# Mutating a minibinder against an anti-sigma factor antagonist

An arginine sits in a short loop between helical stretches of this target, an anti-sigma factor antagonist from Acidobacteriota. It lies at one edge of a site otherwise lined largely with serines, threonines and hydrophobic side chains. The binder was an 87-residue minibinder.

Target sequence: MASWGKSAMPLYIVEKMLDDLVLLDLRGRLILGRETADLRGRLGRLLDSGHLRIILKLEGVSYIDSSGLSTLVACYTSARKRGGDLKLTHLTTRVRDLMQITRLSTVFETYNTVEEAQKSFQASS

Starting binder sequence: PSELIKILIKKLAEYVEALKKKEGNKEEFEEFIKEVKEEVKEDDDDDDDDILLVEVVVDAILAAFNAPDDERDEIIKIIIKIIKQQQ

Predicted complex (target, then binder):
């Protein structure tokens, strides 16, 4: 079938284990609906399994709406409440601007690379 | 920001205070936002940045309504932080 529509590929999450960290590489649109539900569900299961140190790589996020931003807040608080942390990497210019506009730039720890985020977990625990 | 945006931020702060005291009603909040969204939709040149901030605060309050009690308090702290930066 060649006419499946864009709704079939809204957000793709690639999960990788990096030592005692989990990297979630987000690709596509992080918007209200299945997209935010998928991220929140994936994160919830990781936290429930004891994976408390999470890195979100945002380089592949082409669009994010207010629900996507609020979902990042909810994911962050869930990780923090369980004694873990959630850090962001590879913010595009657009995502960085939206974080500033919504006053969320001071809420999250952001890093240019996954390696920098990994090192931050070693230093701050 | 427009007078509408200022009124919305003030009202949203009131809902955050009510939620903090466990007095908030999610259905009332959703009806409030639905009515306001219709009003904002008719306003052609609203500042997209101010609308986005309002939308993020709205969605964070909804997330707080749905969160377990111990996570709710942390979401509320973040909402208060971003609202106060607007003052």
């Amino acid at each position: 079938m060649a006419s499946w529509g864009k709704s079939a590929m809204p957000l793709y999450i690639v999960e990788k284990m990096l030592d005692d960290l989990v990297l979630l590489d987000l690709r596509g649109r992080l918007i209200l609906g299945r997209e935010t539900a998928d991220l929140r569900g994936r994160l919830g299961r990781l936290l429930d399994s004891g994976h408390l140190r999470i890195i979100l790589k945002l380089e592949g996020v082409s669009y994010i709406d207010s629900s996507g931003l609020s979902t990042l807040v909810a994911c962050y608080t869930s990780a923090r409440k369980r004694g873990g942390d959630l850090k962001l990497t590879h913010l595009t210019t657009r995502v960085r601007d939206l974080m500033q506009i919504t006053r969320l730039s001071t809420v999250f720890e952001t890093y240019n690379t996954v390696e920098e985020a990994q090192k931050s977990f070693q230093a701050s625990s | 920001p427009s007078e509408l945006i200022k009124i919305l931020i003030k009202k949203l702060a009131e809902y955050v205070e009510a939620l903090k005291k466990k007095e908030g009603n999610k259905e009332e909040f959703e009806e409030f936002i639905k009515e306001v969204k219709e009003e904002v939709k008719e306003d052609d040149d609203d500042d997209d940045d101010d609308i986005l901030l309002v939308e993020v605060v709205v969605d964070a309050i909804l997330a707080a309504f749905n969160a377990p009690d111990d996570e709710r308090d942390e979401i509320i702290k973040i909402i208060i932080k971003i609202i106060k930066q607007q003052q």

All structures here were computed, and each verdict reflects a predicted interface score rather than a measured affinity.

The binder met the target with two helices. Helix 3 placed L52, L53, V56 and D59 along a surface that included target S66, S67, L69 and T102. Helix 4 ran from target K81 and S78, past V73 and Y76, to that arginine, R103. Each design was made from the best one so far, called the parent, and compared with it.

## K81D

K81D was predicted to be harmless, ranking about level with the parent, which was kept. Binder K81 had hydrogen-bonded to target T106, including its backbone, whereas the shorter aspartate made no steady contact. Those bonds appeared to be dispensable in this setting.

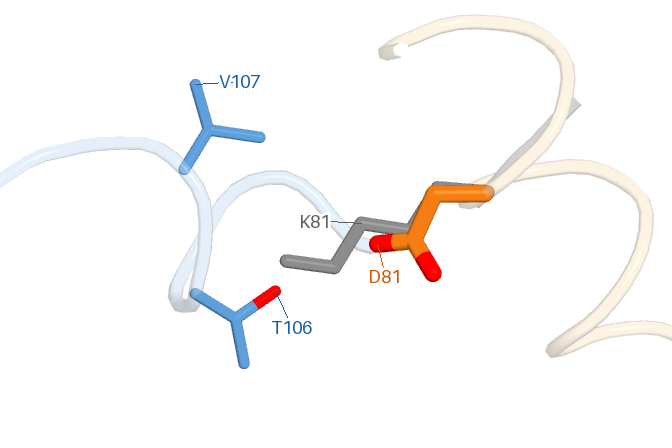
Binder K81D near target T106 and V107, with the old side chain in gray, the new one in orange and target residues in blue. These views use one predicted model apiece and draw its polar contacts as dashes; only those that persist from model to model count as bonds in the text.

## D70A and I78L

D70A with I78L scored far below the parent, and the binder could no longer be placed reliably. Binder D70 had rested against target K81, and I78 against target V73, Y76 and V107. Leucine branches differently from isoleucine and may have fitted that hydrophobic patch poorly, but the loss of the acid could also have been responsible.

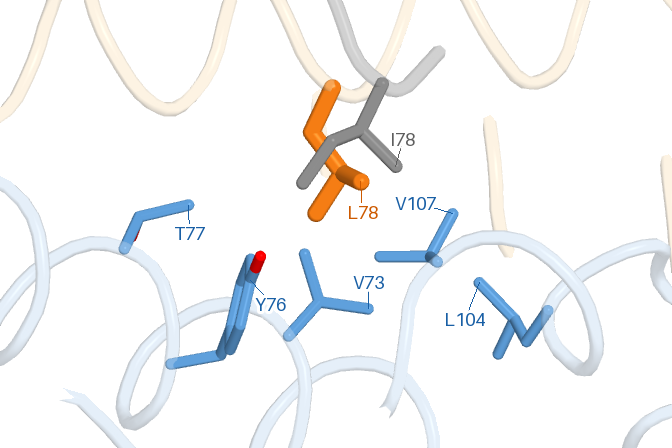
Binder I78L with target V73, Y76, T77, L104 and V107.

## L52I, E55F and D59N

Together, L52I, E55F and D59N gave a large predicted loss and left the binding pose uncertain. Binder L52 had touched target S66 and T102, E55 had grazed S66, and D59 had hydrogen-bonded to S66 and the backbone of S67. Asparagine is a weaker acceptor than aspartate, though this design could not single out any mutation.

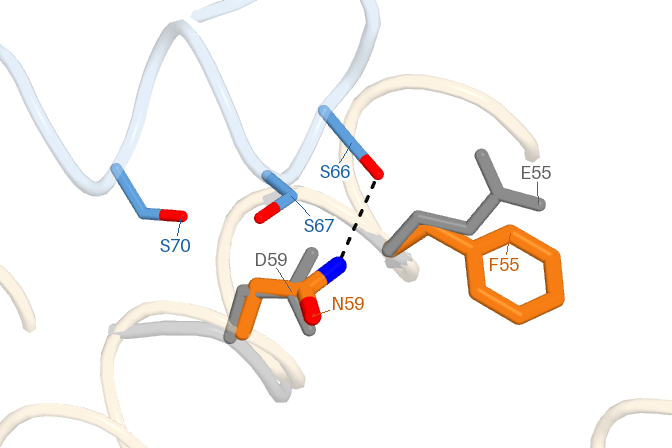
Binder D59N and E55F beside target S66, S67 and S70.

## E55H

E55H was computed to be strongly unfavorable. Glutamate and histidine both only brushed target S66, so the contacts did not explain the result. The glutamate may have mattered for its charge or for the binder's own helix.

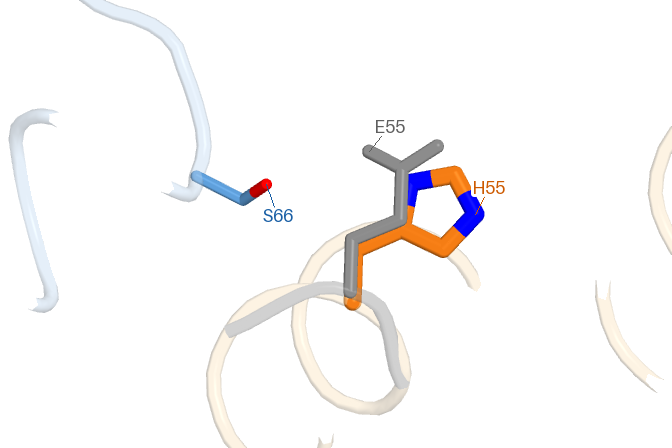
Binder E55H next to target S66.

## K81L

K81L ranked far worse than the parent. The leucine had no lasting contact with target T106. Binder L53 also slipped from target T102 and I82 from R103, although D59 gained a hydrogen bond to S67. Aspartate had given up the same T106 bonds harmlessly, so the cause more plausibly lay in the wider shift or in exposing a hydrophobic group.

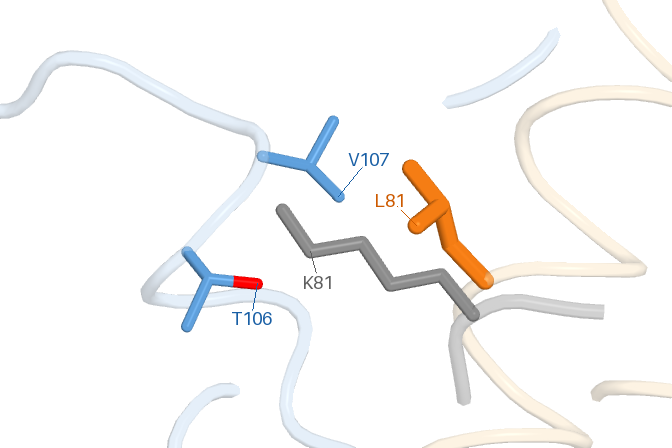
Binder K81L near target T106 and V107.

## V56N, A60P and E74D

The combination of V56N, A60P and E74D scored far below the parent, with no dependable pose. Binder V56 had nestled against target S66, L69 and T102, A60 had skimmed S70, and E74 had lain on T77. Burying an amide is costly and proline disrupts helices, so there were at least two plausible causes.

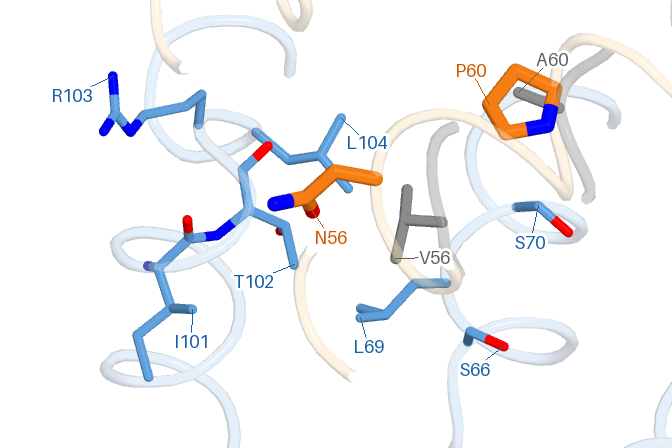
Binder V56N and A60P, overlaid on the parent's pose, near target S66, L69, S70 and T102.

## L52Y, D59E and Q86R

L52Y, D59E and Q86R were jointly predicted to be harmful. Binder Y52 reached further than leucine, adding target D65, L69 and L98. However, E59 lost the aspartate's hydrogen bonds to target S66 and S67, while its backbone bonded to S70. R86 lost the glutamine's bond to target R103, perhaps through charge repulsion. These losses may have outweighed any benefit from the ring.

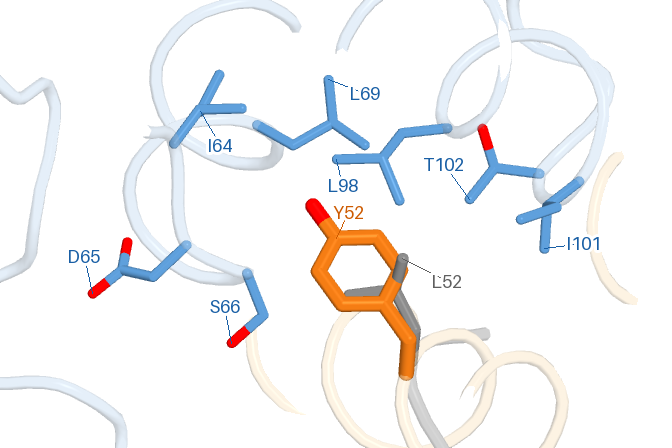
Binder L52Y among target D65, S66, L69, L98 and T102.

## Q85R

Q85R ranked worse than the parent. The arginine still lay against target R103, but the backbone hydrogen bond from this position disappeared, as did the bond from binder K81 to the target T106 backbone. A positive charge beside R103 was probably a poor match.

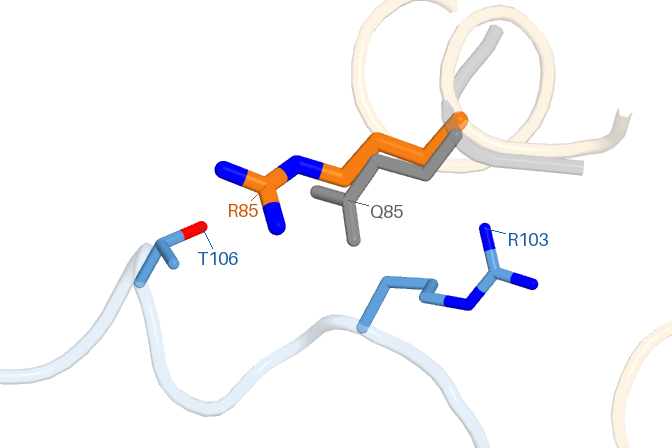
Binder Q85R with target R103 and T106.

## L52F and A63H

L52F with A63H brought a predicted gain, and this design became the parent. Binder F52 kept target S66 and T102 and added D65, L69 and L98. H63 hydrogen-bonded to target S70 and touched A74, where alanine had made no steady contact. Binder L53, V56 and D59 gave up some packing. Both new rings plausibly filled unused space, but their contributions could not be separated.

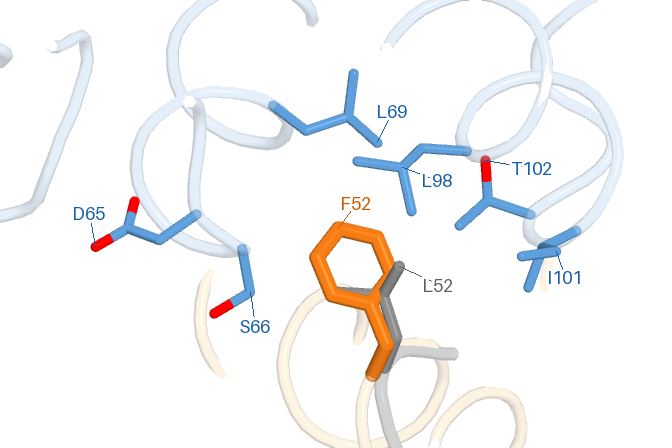
Binder L52F among target D65, S66, L69, L98 and T102.

## E74Y

E74Y was computed to be unfavorable. The tyrosine kept the glutamate's contact with target T77 and also reached target K81, so the added contact brought no advantage. A bulky ring may have been awkward at this polar edge.

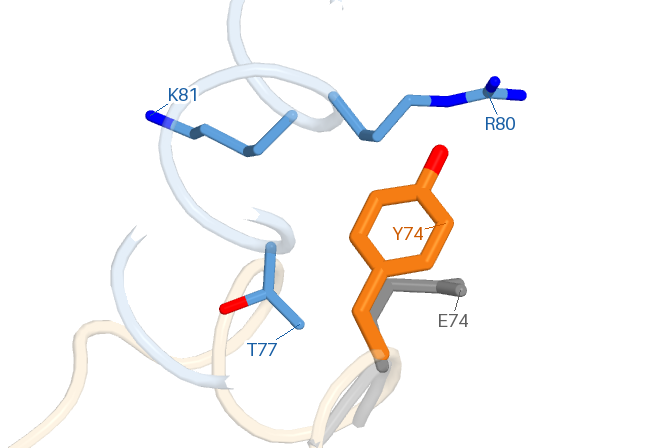
Binder E74Y beside target T77, R80 and K81.

## E55Q, I78M and I82V

With E55Q, I78M and I82V, the design fell far below the parent in score and had no trustworthy pose. Binder E55 had only grazed target S66, but I78 had covered V73, Y76 and V107, and I82 now sat on target L104. Reshaping both isoleucines may have loosened the hydrophobic center, although position 55 had already proved sensitive by itself.

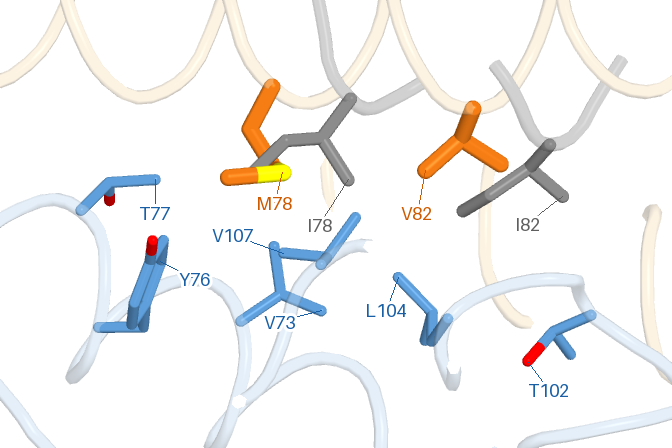
Binder I78M and I82V near target V73, Y76, L104 and V107.

## I82F

I82F alone caused a large predicted loss, and the model could not settle on a placement. The binder's isoleucine had fitted against target L104. Phenylalanine is also hydrophobic, so its greater size and flat shape were the likely problem.

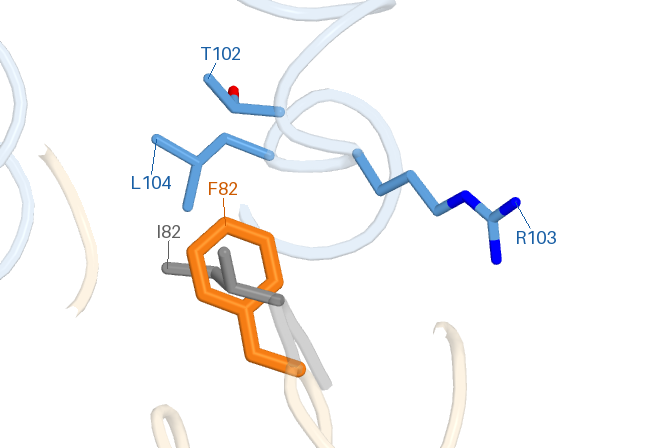
Binder I82F with target T102, R103 and L104.

## E71S and K81V

E71S and K81V together scored below the parent. Binder E71 had formed a salt bridge with target R40, hydrogen-bonded to S78 and leaned on target K81, which the serine hardly reached. Binder V81 touched target R103, where the lysine had made only glancing contact. The missing salt bridge was a reasonable suspect, but a hydrophobic residue at 81 had also fared badly before.

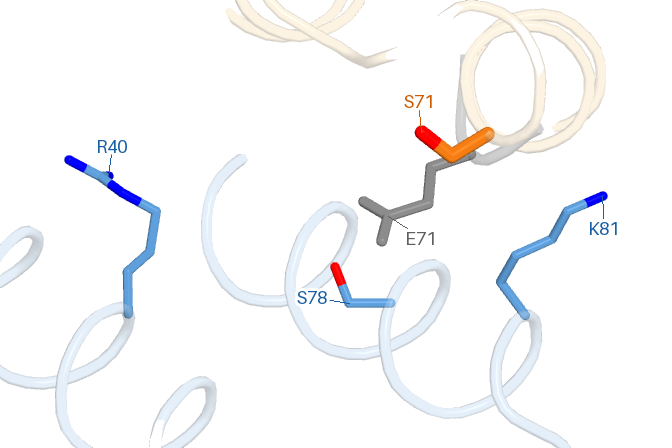
Binder E71S facing target R40, S78 and K81.

## E71A and E74K

E71A plus E74K was predicted to be very harmful, and no reliable pose emerged. Alanine could not reproduce binder E71's bonds to target R40 and S78, and a lysine replaced the glutamate lying on target T77. Removing two acids and adding a base probably suited this positively charged end of the site poorly.

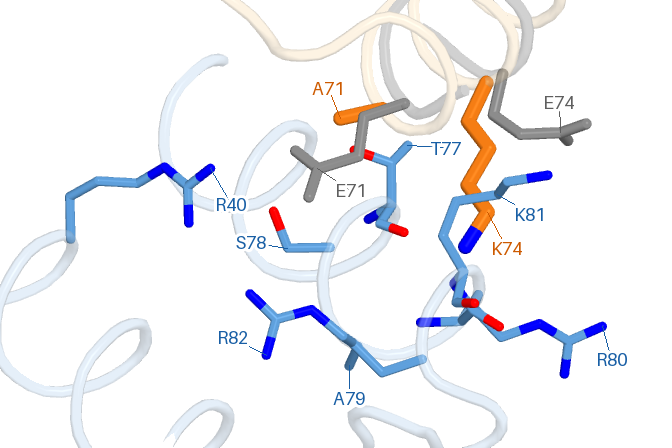
Binder E71A and E74K, overlaid on the parent's pose, near target R40, T77, S78, R80 and K81.

## A60I

A60I scored above the parent and was carried forward. Alanine had scarcely reached target S70, whereas isoleucine packed against both S70 and V73. Binder L53 also regained target T102, and the backbone of binder D70 hydrogen-bonded to target K81. The larger side chain seemed to fill a gap beside the hydrophobic patch.

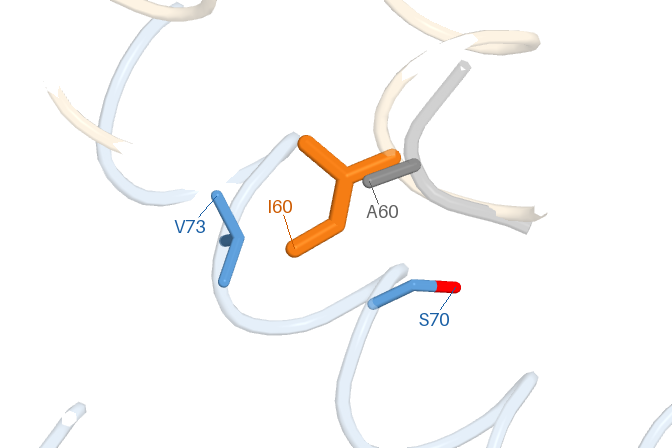
Binder A60I with target S70 and V73.

## E74D and I75K

E74D with I75K ranked far worse than the parent. Binder D74 still touched target T77. K75 hydrogen-bonded to T77 and, unlike the isoleucine, touched target A74, but it brought a positive charge close to target R40. Binder H63 lost its bond to target S70, and E71 its bond to T77. Repulsion was a plausible cause, though the lysine was not tested alone.

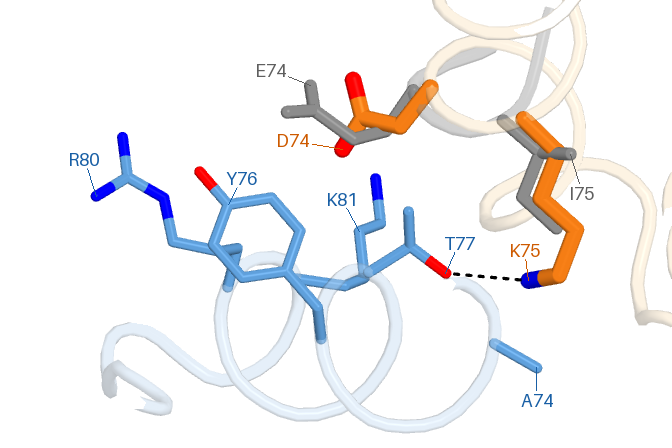
Binder I75K and E74D near target A74, Y76, T77, R80 and K81.

## E74S

E74S left the score essentially unchanged, and the parent was retained. Serine made only faint contact with target T77, where glutamate had packed. Neither that packing nor the negative charge seemed essential, suggesting that the earlier tyrosine had suffered more from what it added than from what it removed.

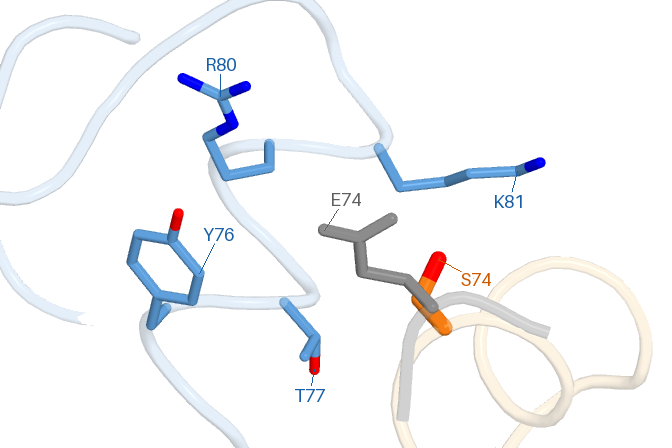
Binder E74S near target Y76, T77, R80 and K81.

## Q86L

Q86L was predicted to be helpful and gave the next parent. By this stage the glutamine only brushed target I101 and R103, while leucine settled against R103. Binder V56 also recovered target L69, and binder K81 again bonded to the target T106 backbone. Arginine has a hydrocarbon stem below its charged tip, which may explain why a nonpolar neighbor suited it.

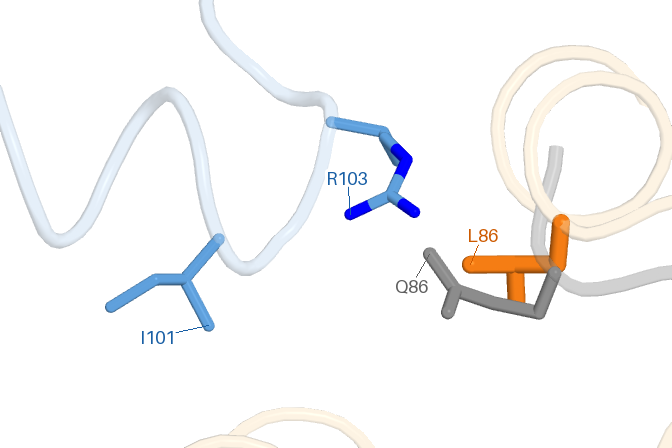
Binder Q86L beside target I101 and R103.

## V57L, I75L and Q85L

V57L, I75L and Q85L were computed to be favorable as a set, and all were kept. Binder position 57 had no steady target contact before or after. L75 retained target T77 and added V73. L85 stayed on target R103 and exchanged a hydrogen bond to T106 for packing, while binder E71 lost some contacts with target T77 and S78. Broader hydrophobic coverage may have driven the gain, but no mutation was isolated.

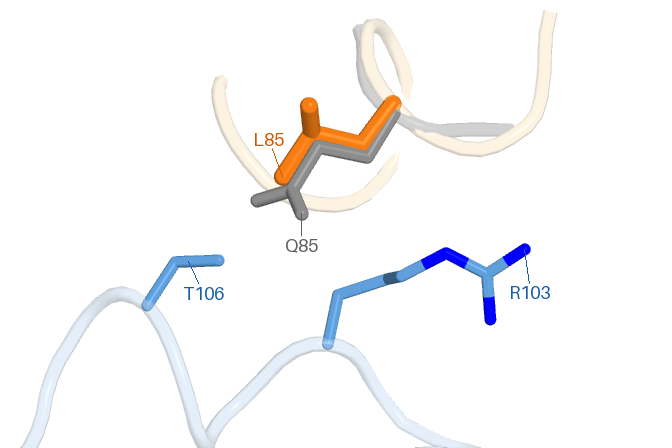
Binder Q85L with target R103 and T106.

## The resulting binder

That last design was the best overall. It carried L52F, V57L, A60I, A63H, I75L, Q85L and Q86L, scored far above the starting binder and had a confidently predicted interface.

Final binder sequence: PSELIKILIKKLAEYVEALKKKEGNKEEFEEFIKEVKEEVKEDDDDDDDDIFLVEVLVDIILHAFNAPDDERDELIKIIIKIIKLLQ

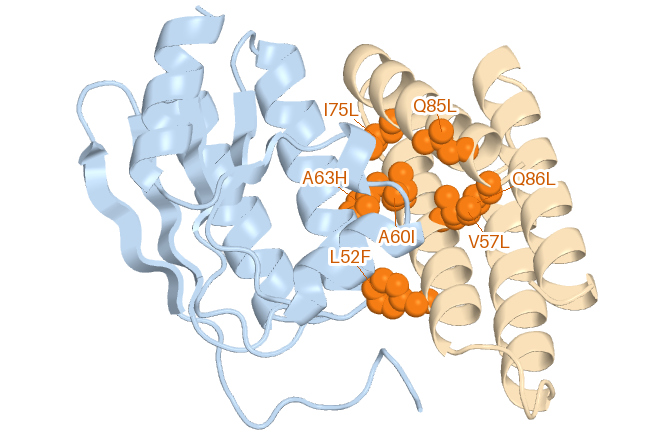
The final complex, with the target in pale blue, the binder in pale orange and side chains that differ from the start as orange spheres.

## What this target wants from a binder

The predictions favored a closely fitted hydrophobic center. On binder helix 3, F52 and V56 covered target L69 and T102, and I60 reached V73. On helix 4, L75 and I78 also met target V73, and I82 sat on L104. Single mutations supported isoleucine over alanine at 60 and over phenylalanine at 82. The evidence for the other positions came from combined mutations.

Around that center, the favored designs matched the target's polar groups. Binder D59 hydrogen-bonded to target S66 and S67, H63 to S70, and E71 to S78 while pairing with R40. Beside target R103, the predictions preferred leucine at binder 86 and, as part of a set, at 85.

The predictions argued against new positive charges near target R40 or R103, large rings at binder 74 or 82, and leucine at binder 81. Serine at 74 and aspartate at 81 were tolerated. They also favored keeping binder E55, even though it hardly touched the target.